# Fitting a Minibinder to a GNAT Family Protein

The binder covers a largely hydrophobic surface of its target, a GNAT family protein from Bacillales, where a strand near the N-terminus runs beside a helix. The 65-residue binder pairs its first strand with that target strand and lays side chains across both elements. All structures and binding outcomes here are computed predictions, not laboratory measurements.

Target sequence: MNNDLILGIESDEKELVGWIFLKDIDHGHGRASIGILLSSESRGHGYGRMAMKQMIDLGFKQLRLNKIYLTTRGINEQAIALYEKIGFIIEGKLRNHAYVDGKYVDTYFMGILASEWNK

Starting binder sequence: SRNITMVGYYVRPTKDENGEDVYLVLAIQFINGEPRAQTRELPGELSEEEARKRAQAFLEEVKAQ

The predicted pose of the binder on its target:
Amino acid sequence: MNNDLILGIESDEKELVGWIFLKDIDHGHGRASIGILLSSESRGHGYGRMAMKQMIDLGFKQLRLNKIYLTTRGINEQAIALYEKIGFIIEGKLRNHAYVDGKYVDTYFMGILASEWNK
Amino acid sequence: SRNITMVGYYVRPTKDENGEDVYLVLAIQFINGEPRAQTRELPGELSEEEARKRAQAFLEEVKAQ
């Protein structure tokens, strides 16, 4: 059974700028993975931050989850900084978990708890 | 200042108040950062494919309001 929530993200001009999703929604354990995909033209405009905050708020308040988590590559320094600013905490590092552009890179596991979330 | 709208649906198999199998469908819109969710129950006898088709149609109804 697929427990995913997928929302399209539109700009003020009604242009599709990307998608945001909660995956592996587990109502028994109160957790889900979050992910976001923006078109290259749409990056750098704050859409990612806005969509992430809204989806996290939905996940905690409407879906009554306890934890939302994600993984990202360690070379994605801007993404990690954004996630920390939103309130995610690094919970683990999977050393040399991916092979990217001719080198092995780490994968970070990050999470945020409902008790840590404020509007 | 930029804004976004987020739109989609969520389908969850569950039980109604009588213990009968149903799908709970949420049609979700974020307008100016404010969530709007409308719900509909679908018969549990539907296949997942049929439930998703009806959930998409429900979302289109909600969007047209």
């Amino acid at each position: 059974m697929n427990n995913d929530l997928i929302l399209g993200i539109e700009s003020d001009e009604k242009e599709l700028v990307g998608w945001i999703f909660l995956k592996d929604i587990d109502h028994g354990h109160g957790r889900a993975s979050i992910g976001i995909l923006l078109s290259s033209e749409s990056r750098g405009h704050g859409y990612g931050r806005m969509a992430m905050k809204q989806m996290i708020d939905l996940g905690f308040k409407q879906l009554r989850l306890n934890k939302i988590y994600l993984t990202t590559r360690g070379i994605n320094e801007q993404a990690i900084a954004l996630y920390e600013k939103i309130g995610f905490i690094i919970e683990g590092k999977l050393r040399n978990h991916a092979y990217v552009d001719g080198k092995y890179v780490d994968t970070y596991f990050m999470g945020i708890l409902a008790s840590e979330w404020n509007k | 200042s930029r804004n976004i709208t987020m739109v989609g649906y969520y389908v969850r198999p569950t039980k109604d108040e009588n213990g009968e199998d149903v799908y709970l469908v949420l049609a979700i819109q974020f307008i100016n950062g404010e969530p709007r969710a409308q719900t509909r129950e679908l018969p549990g006898e539907l296949s997942e494919e049929e439930a998703r088709k009806r959930a998409q149609a429900f979302l289109e109804e909600v969007k047209a309001q």

Each mutant is made from, and compared with, the parent sequence, meaning the best design so far. Mutations are always in the binder.

## 1. E48R

Glu48, in the binder's first helix, only grazes the target's Met1. E48R has no net effect on predicted binding, and the parent sequence stands. Arginine rests against the target's Asn2, but the binder's Pro13 loses contact with Met1, so the changes may cancel.

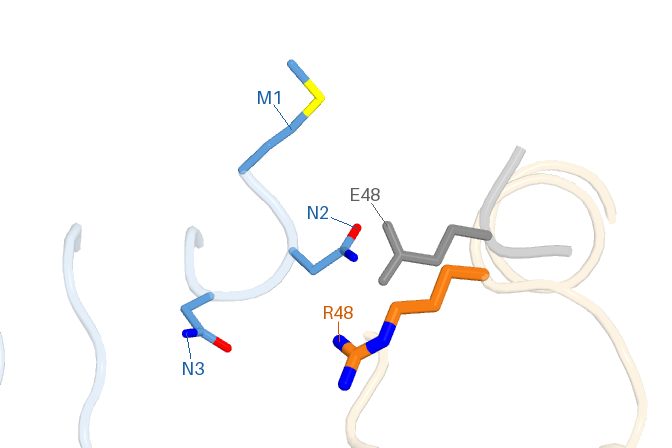
E48R near the target's Met1, Asn2 and Asn3, with the old side chain gray, the new one orange and target residues blue. Only one of the repeated predictions is pictured each time, with dashes for its possible hydrogen bonds; the text follows the consensus of the predictions, so the two can differ.

## 2. Y10F

Tyr10, on the binder's first strand, lies against the target's Asp4, Leu5, Ile25 and Leu63 and hydrogen bonds to its His27. In terms of predicted binding, Y10F is a step backward and is dropped. The mutant cannot be placed confidently on the target. Phenylalanine lacks only the hydroxyl, suggesting that the bond to His27 helps anchor the ring.

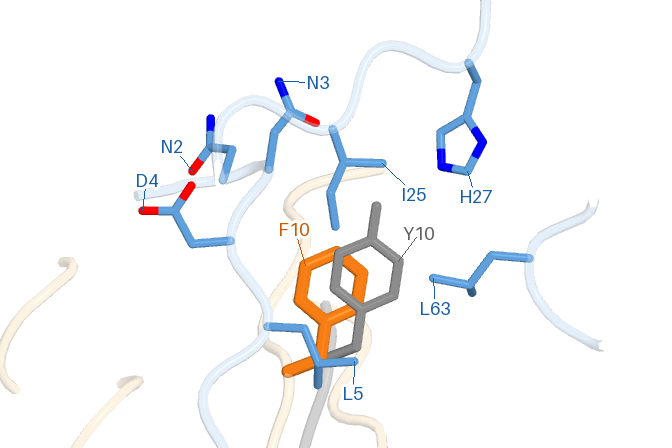
Y10F with target residues including Asp4, Leu5, Ile25, His27 and Leu63.

## 3. Y9W

The binder's Tyr9 makes only glancing contact with the target's Leu5, Ile6 and Leu7. Following Y9W, the binder is expected to bind about as tightly as the parent sequence, which is retained. The larger ring is just as loosely engaged. Elsewhere, the binder's Glu48 gains a hydrogen bond to the target's Met1 backbone, without evident benefit.

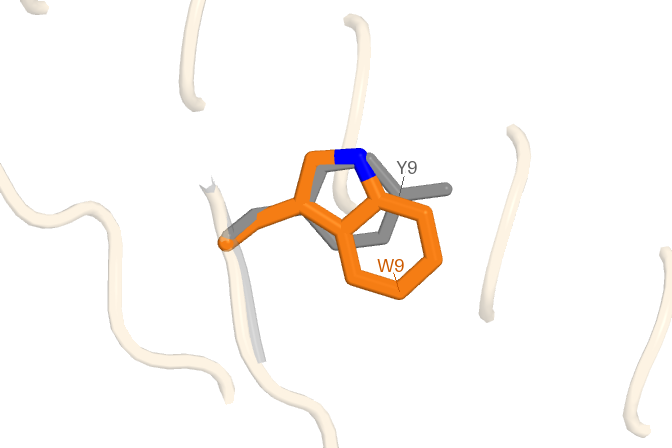
Y9W, with no target residue close enough to be drawn.

## 4. E48D

E48D shortens the binder's Glu48, which brushes the target's Met1, by one methylene group. Predicted binding is enhanced, and this mutant becomes the parent sequence. Aspartate packs against Met1 and hydrogen bonds to its backbone. A similar bond accompanied Y9W without a gain, so the closer fit of the short side chain may matter too.

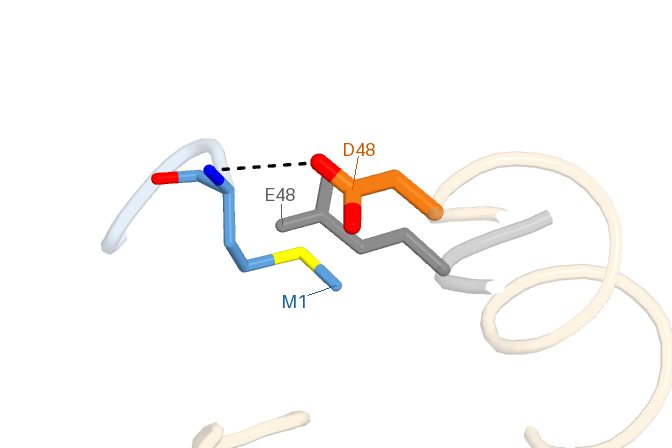
E48D beside the target's Met1.

## 5. R12Q

Arg12, on the binder's first strand, leans on the target's His27. R12Q is a step backward in modelled binding and is not kept. Glutamine still touches His27, so the contacts do not explain the loss.

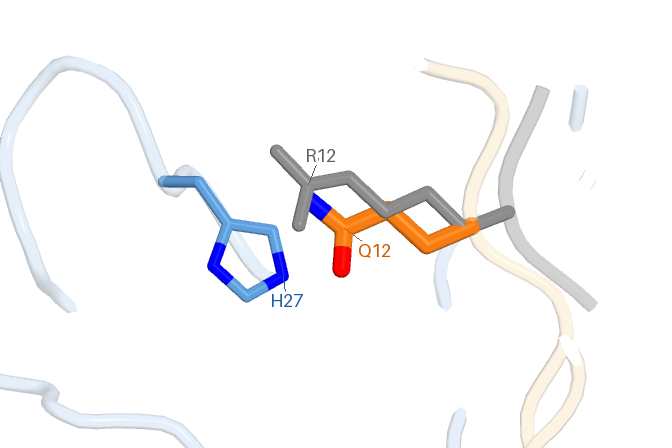
R12Q beside the target's His27.

## 6. G8A

Gly8, in the binder's pairing strand, lightly touches the target's Ile6 and Leu7. Following G8A, the binder is predicted to bind far less tightly, and glycine stays. No reliable bound arrangement emerges. There may be no room for even a methyl group, or the strand may need glycine's backbone freedom.

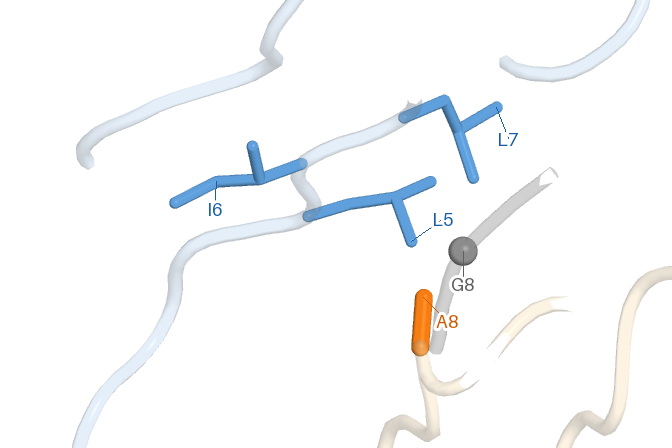
G8A alongside the target's Leu5, Ile6 and Leu7.

## 7. F30Y

Phe30, on the binder's second strand, contacts the target's Leu7, Gln54 and Leu58. F30Y impairs predicted binding and is discarded. Tyrosine keeps Gln54 and Leu58 but loses Leu7. Accommodating the polar hydroxyl probably shifts the ring away from this hydrophobic patch.

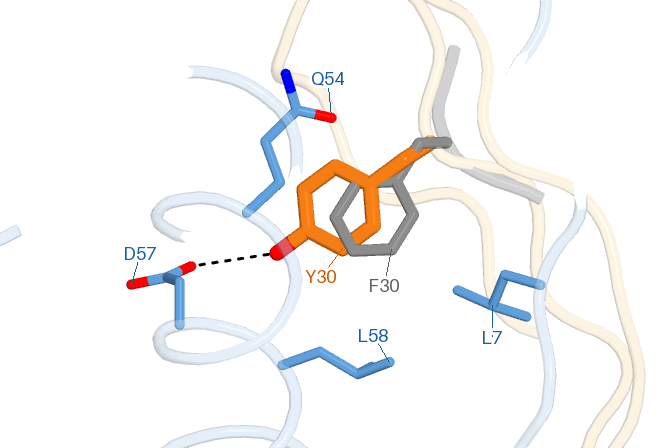
F30Y among the target's Leu7, Gln54, Asp57 and Leu58.

## 8. P35L

Pro35, on the binder's third strand, scarcely reaches the target's Gln62. In terms of predicted binding, P35L is a large improvement, giving a new parent sequence. Leucine packs against Leu58 on the target helix, probably burying more nonpolar surface, and it also restores the backbone NH that proline lacks. The gain comes although the binder's Ile4 and Tyr10 lose contact with the target's Gln54 and Asp4, respectively.

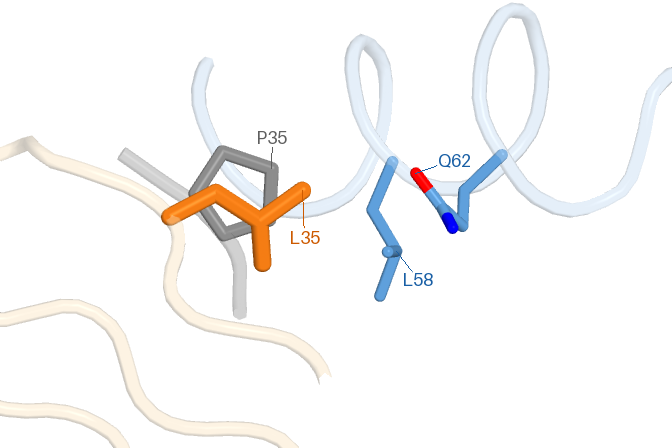
P35L facing the target's Leu58 and Gln62.

## 9. L35V

The binder's Leu35 now rests on the target's Leu58. Following L35V, the binder is expected to bind much less tightly, so leucine remains. Valine only skims the target's Leu58 and Gln62. It is hydrophobic and well suited to strands, but apparently too short to span the gap.

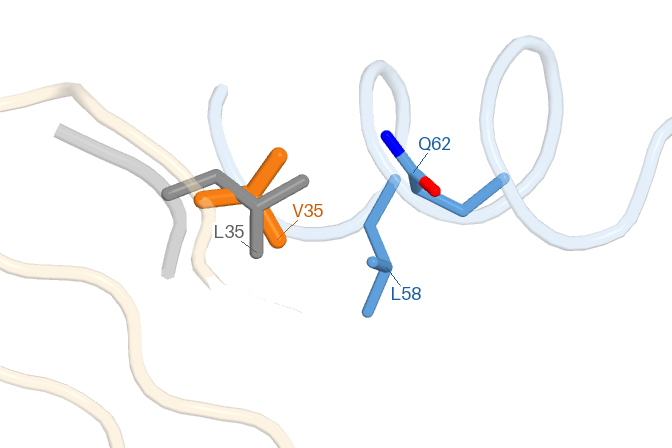
L35V facing the target's Leu58 and Gln62.

## 10. R12Q + L26W

The binder's Arg12 contacts the target's His27, while Leu26, on its second strand, barely meets the target's Gln62 and Leu63. The pair enhances predicted binding, and both mutations enter the parent sequence.

Gln12 keeps the His27 contact, and Trp26 packs against Gln62 and Leu63. The binder's Tyr10 regains the target's Asp4, while its Pro13 leaves the target's Met1. Since R12Q alone was unfavorable in an earlier parent sequence, the broad indole ring is the likelier source of the gain, although L26W is not tested alone.

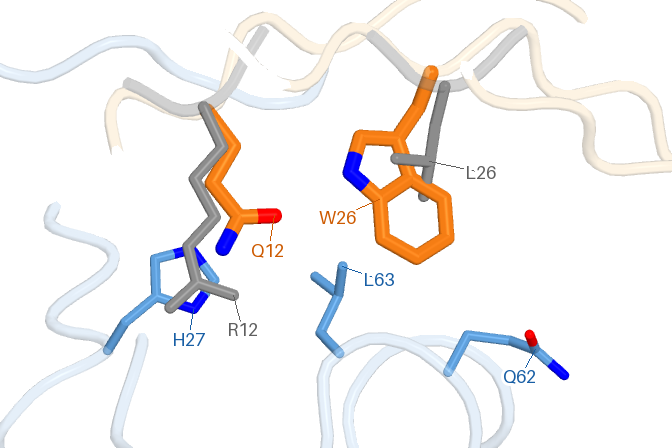
R12Q + L26W with the target's His27, Gln62 and Leu63.

## 11. R36V

Arg36, on the binder's third strand, has no lasting contact with the target. For predicted binding, R36V is neither a gain nor a loss, and it is not adopted. Valine also stays clear of the target. Neighboring side chains in a strand point in opposite directions, so position 36 probably faces away from the surface that Leu35 meets.

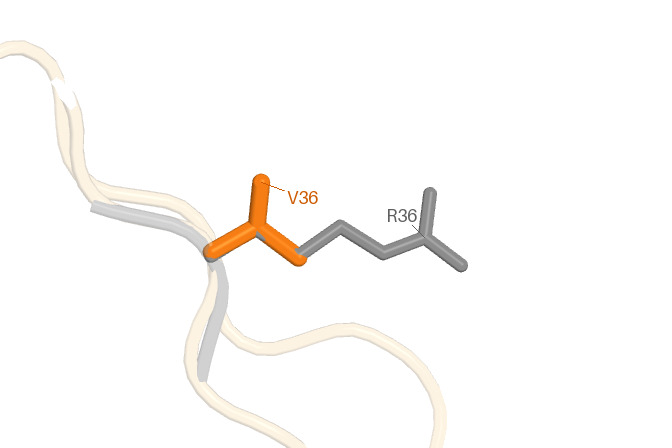
R36V, with no target residue near enough to be shown.

## 12. R2K + V11I

The binder's Arg2, in a loop, packs against the target's His45 and Tyr47 and hydrogen bonds to the latter; its Val11 grazes the target's Asn3. Following R2K + V11I, the binder is predicted to bind about as tightly as before, leaving the parent sequence unchanged.

Lys2 retains only His45, Ile11 reaches the target's Met1, and the binder's Tyr10 loses the target's Asp4. The mutations may offset each other, or both may matter little.

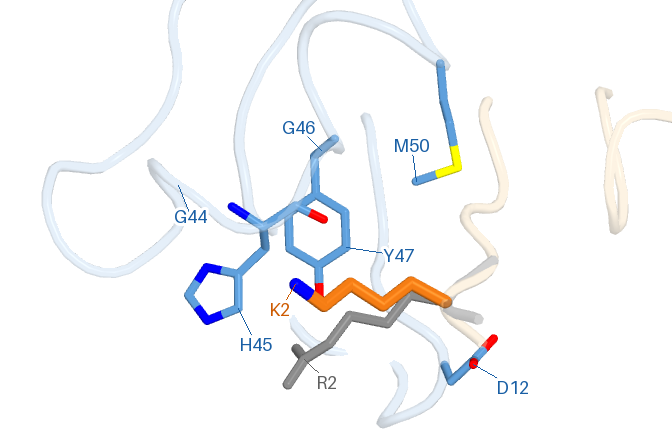
R2K with target residues including Asp12, His45, Tyr47 and Met50.

## 13. I28V + R52M

Ile28, on the binder's second strand, contacts the target's Leu5, Leu7 and Leu58, while its helical Arg52 hardly touches the target's Met1. Together, I28V + R52M impair predicted binding, and neither is kept. Met52 packs against Met1, but Val28 reaches only Leu7. A gap in the leucine cluster is a plausible cause, though the two effects cannot be separated.

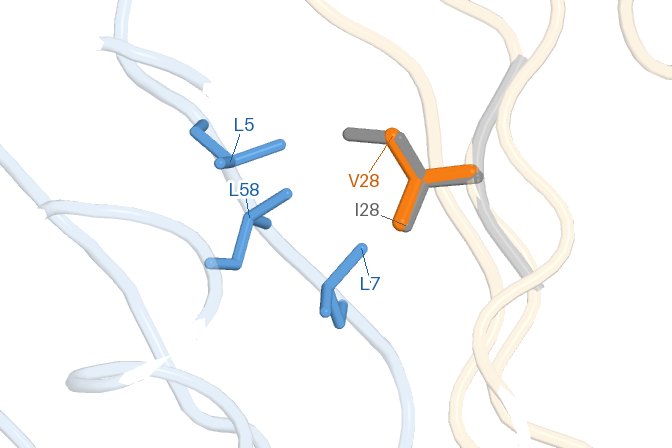
I28V among the target's Leu5, Leu7 and Leu58.

## 14. M6I

Met6, on the binder's first strand, reaches the target's Leu7, Ile9, Ile20, Ala51 and Gln54. In modelled binding, M6I is a large step backward and is rejected. Isoleucine loses Ile9 and Ile20. The binder's Arg2 also loses its hydrogen bond to the target's Tyr47, and its Phe30 leaves the target's Leu7. A short, branched side chain probably cannot follow methionine into the pocket between strand and helix, and the poor fit seems to disturb other contacts.

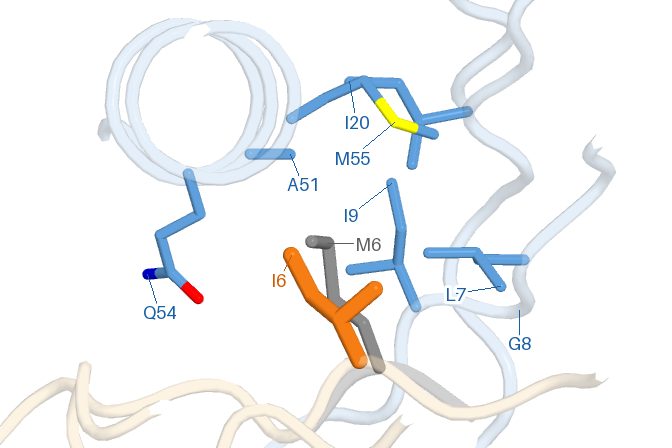
M6I with target residues including Leu7, Ile9, Ile20, Ala51 and Gln54.

## 15. L35N

In the present parent sequence, the binder's Leu35 contacts both Leu58 and Gln62 of the target. Following L35N, the binder is expected to bind less tightly, and leucine is retained. Asparagine hydrogen bonds to Gln62 but gives up the packing on Leu58. The polar bond apparently repays only part of the lost hydrophobic contact.

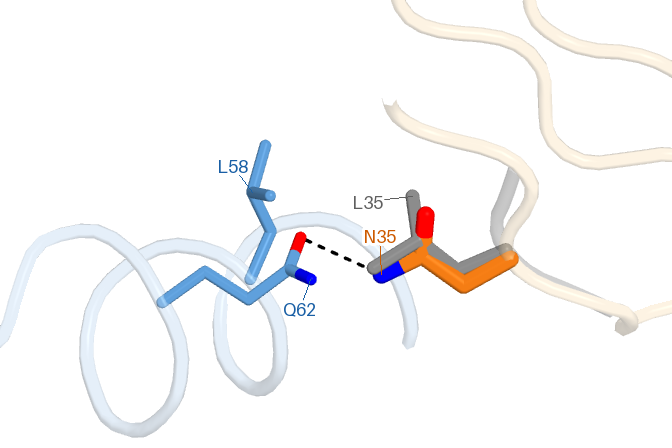
L35N facing the target's Leu58 and Gln62.

## 16. R2T

The binder's Arg2 lies against the target's His45 and Tyr47, hydrogen bonding to the tyrosine. R2T has no net effect on predicted binding, so the parent sequence stands. Threonine packs against the target's Tyr47 and Met50 without that bond, suggesting that this loop position accepts different sets of contacts.

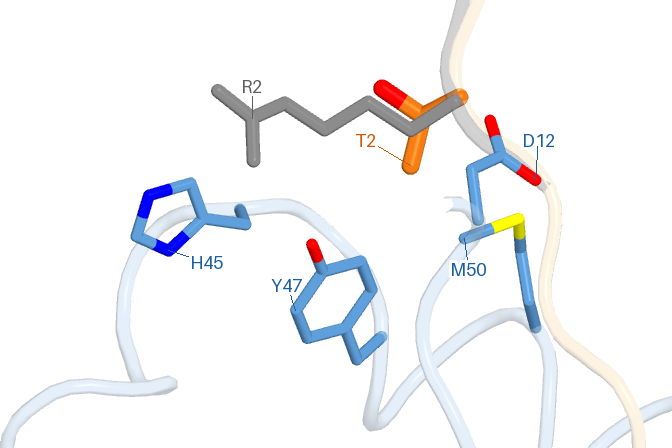
R2T near the target's Asp12, His45, Tyr47 and Met50.

## The final design

The best design is mutant 10, carrying R12Q + L26W + P35L + E48D. It is predicted to bind far better than the starting binder, and its interface is modelled with confidence.

Final binder sequence: SRNITMVGYYVQPTKDENGEDVYLVWAIQFINGELRAQTRELPGELSDEEARKRAQAFLEEVKAQ

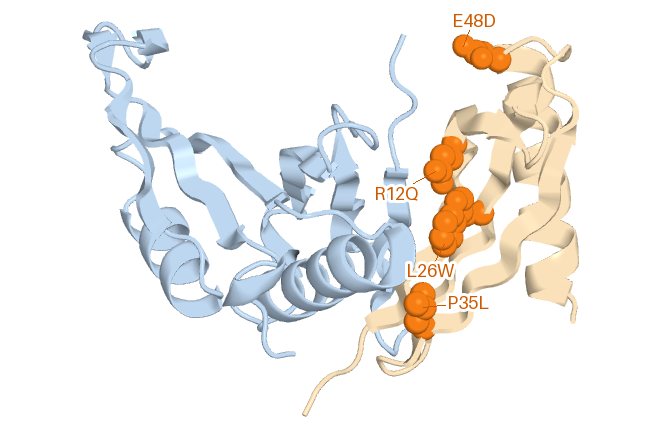
The final complex, with the target pale blue, the binder pale orange and the side chains that differ from the start as orange spheres.

## What this target wants from a binder

The predictions favor a paired strand supported by well-fitted hydrophobic side chains. The binder's Thr5 and Val7 form backbone hydrogen bonds with the target's Glu10 and Gly8, while its Ile4 covers the target's Ile9, Tyr47, Met50 and Ala51. Along this binder strand, the favored residues are a long, flexible methionine at position 6, glycine at 8, and tyrosine at 10, whose hydroxyl can reach the target's His27.

The target's Leu5, Leu7, Leu58, Gln62 and Leu63 form a patch that appears to reward nonpolar side chains with enough reach: the binder's Phe30 and Leu35, and probably Ile28 and Trp26. Aspartate is preferred at binder position 48, although its Met1 contact is not prominent in the final interface. Binder positions 2, 9 and 36 tolerate the substitutions tried.

The predictions disfavor isoleucine at binder position 6, even a methyl group at 8, removal of the hydroxyl at 10, and added polarity or shortened side chains against the leucine patch. An extra hydrogen bond there is not expected to make up for lost packing.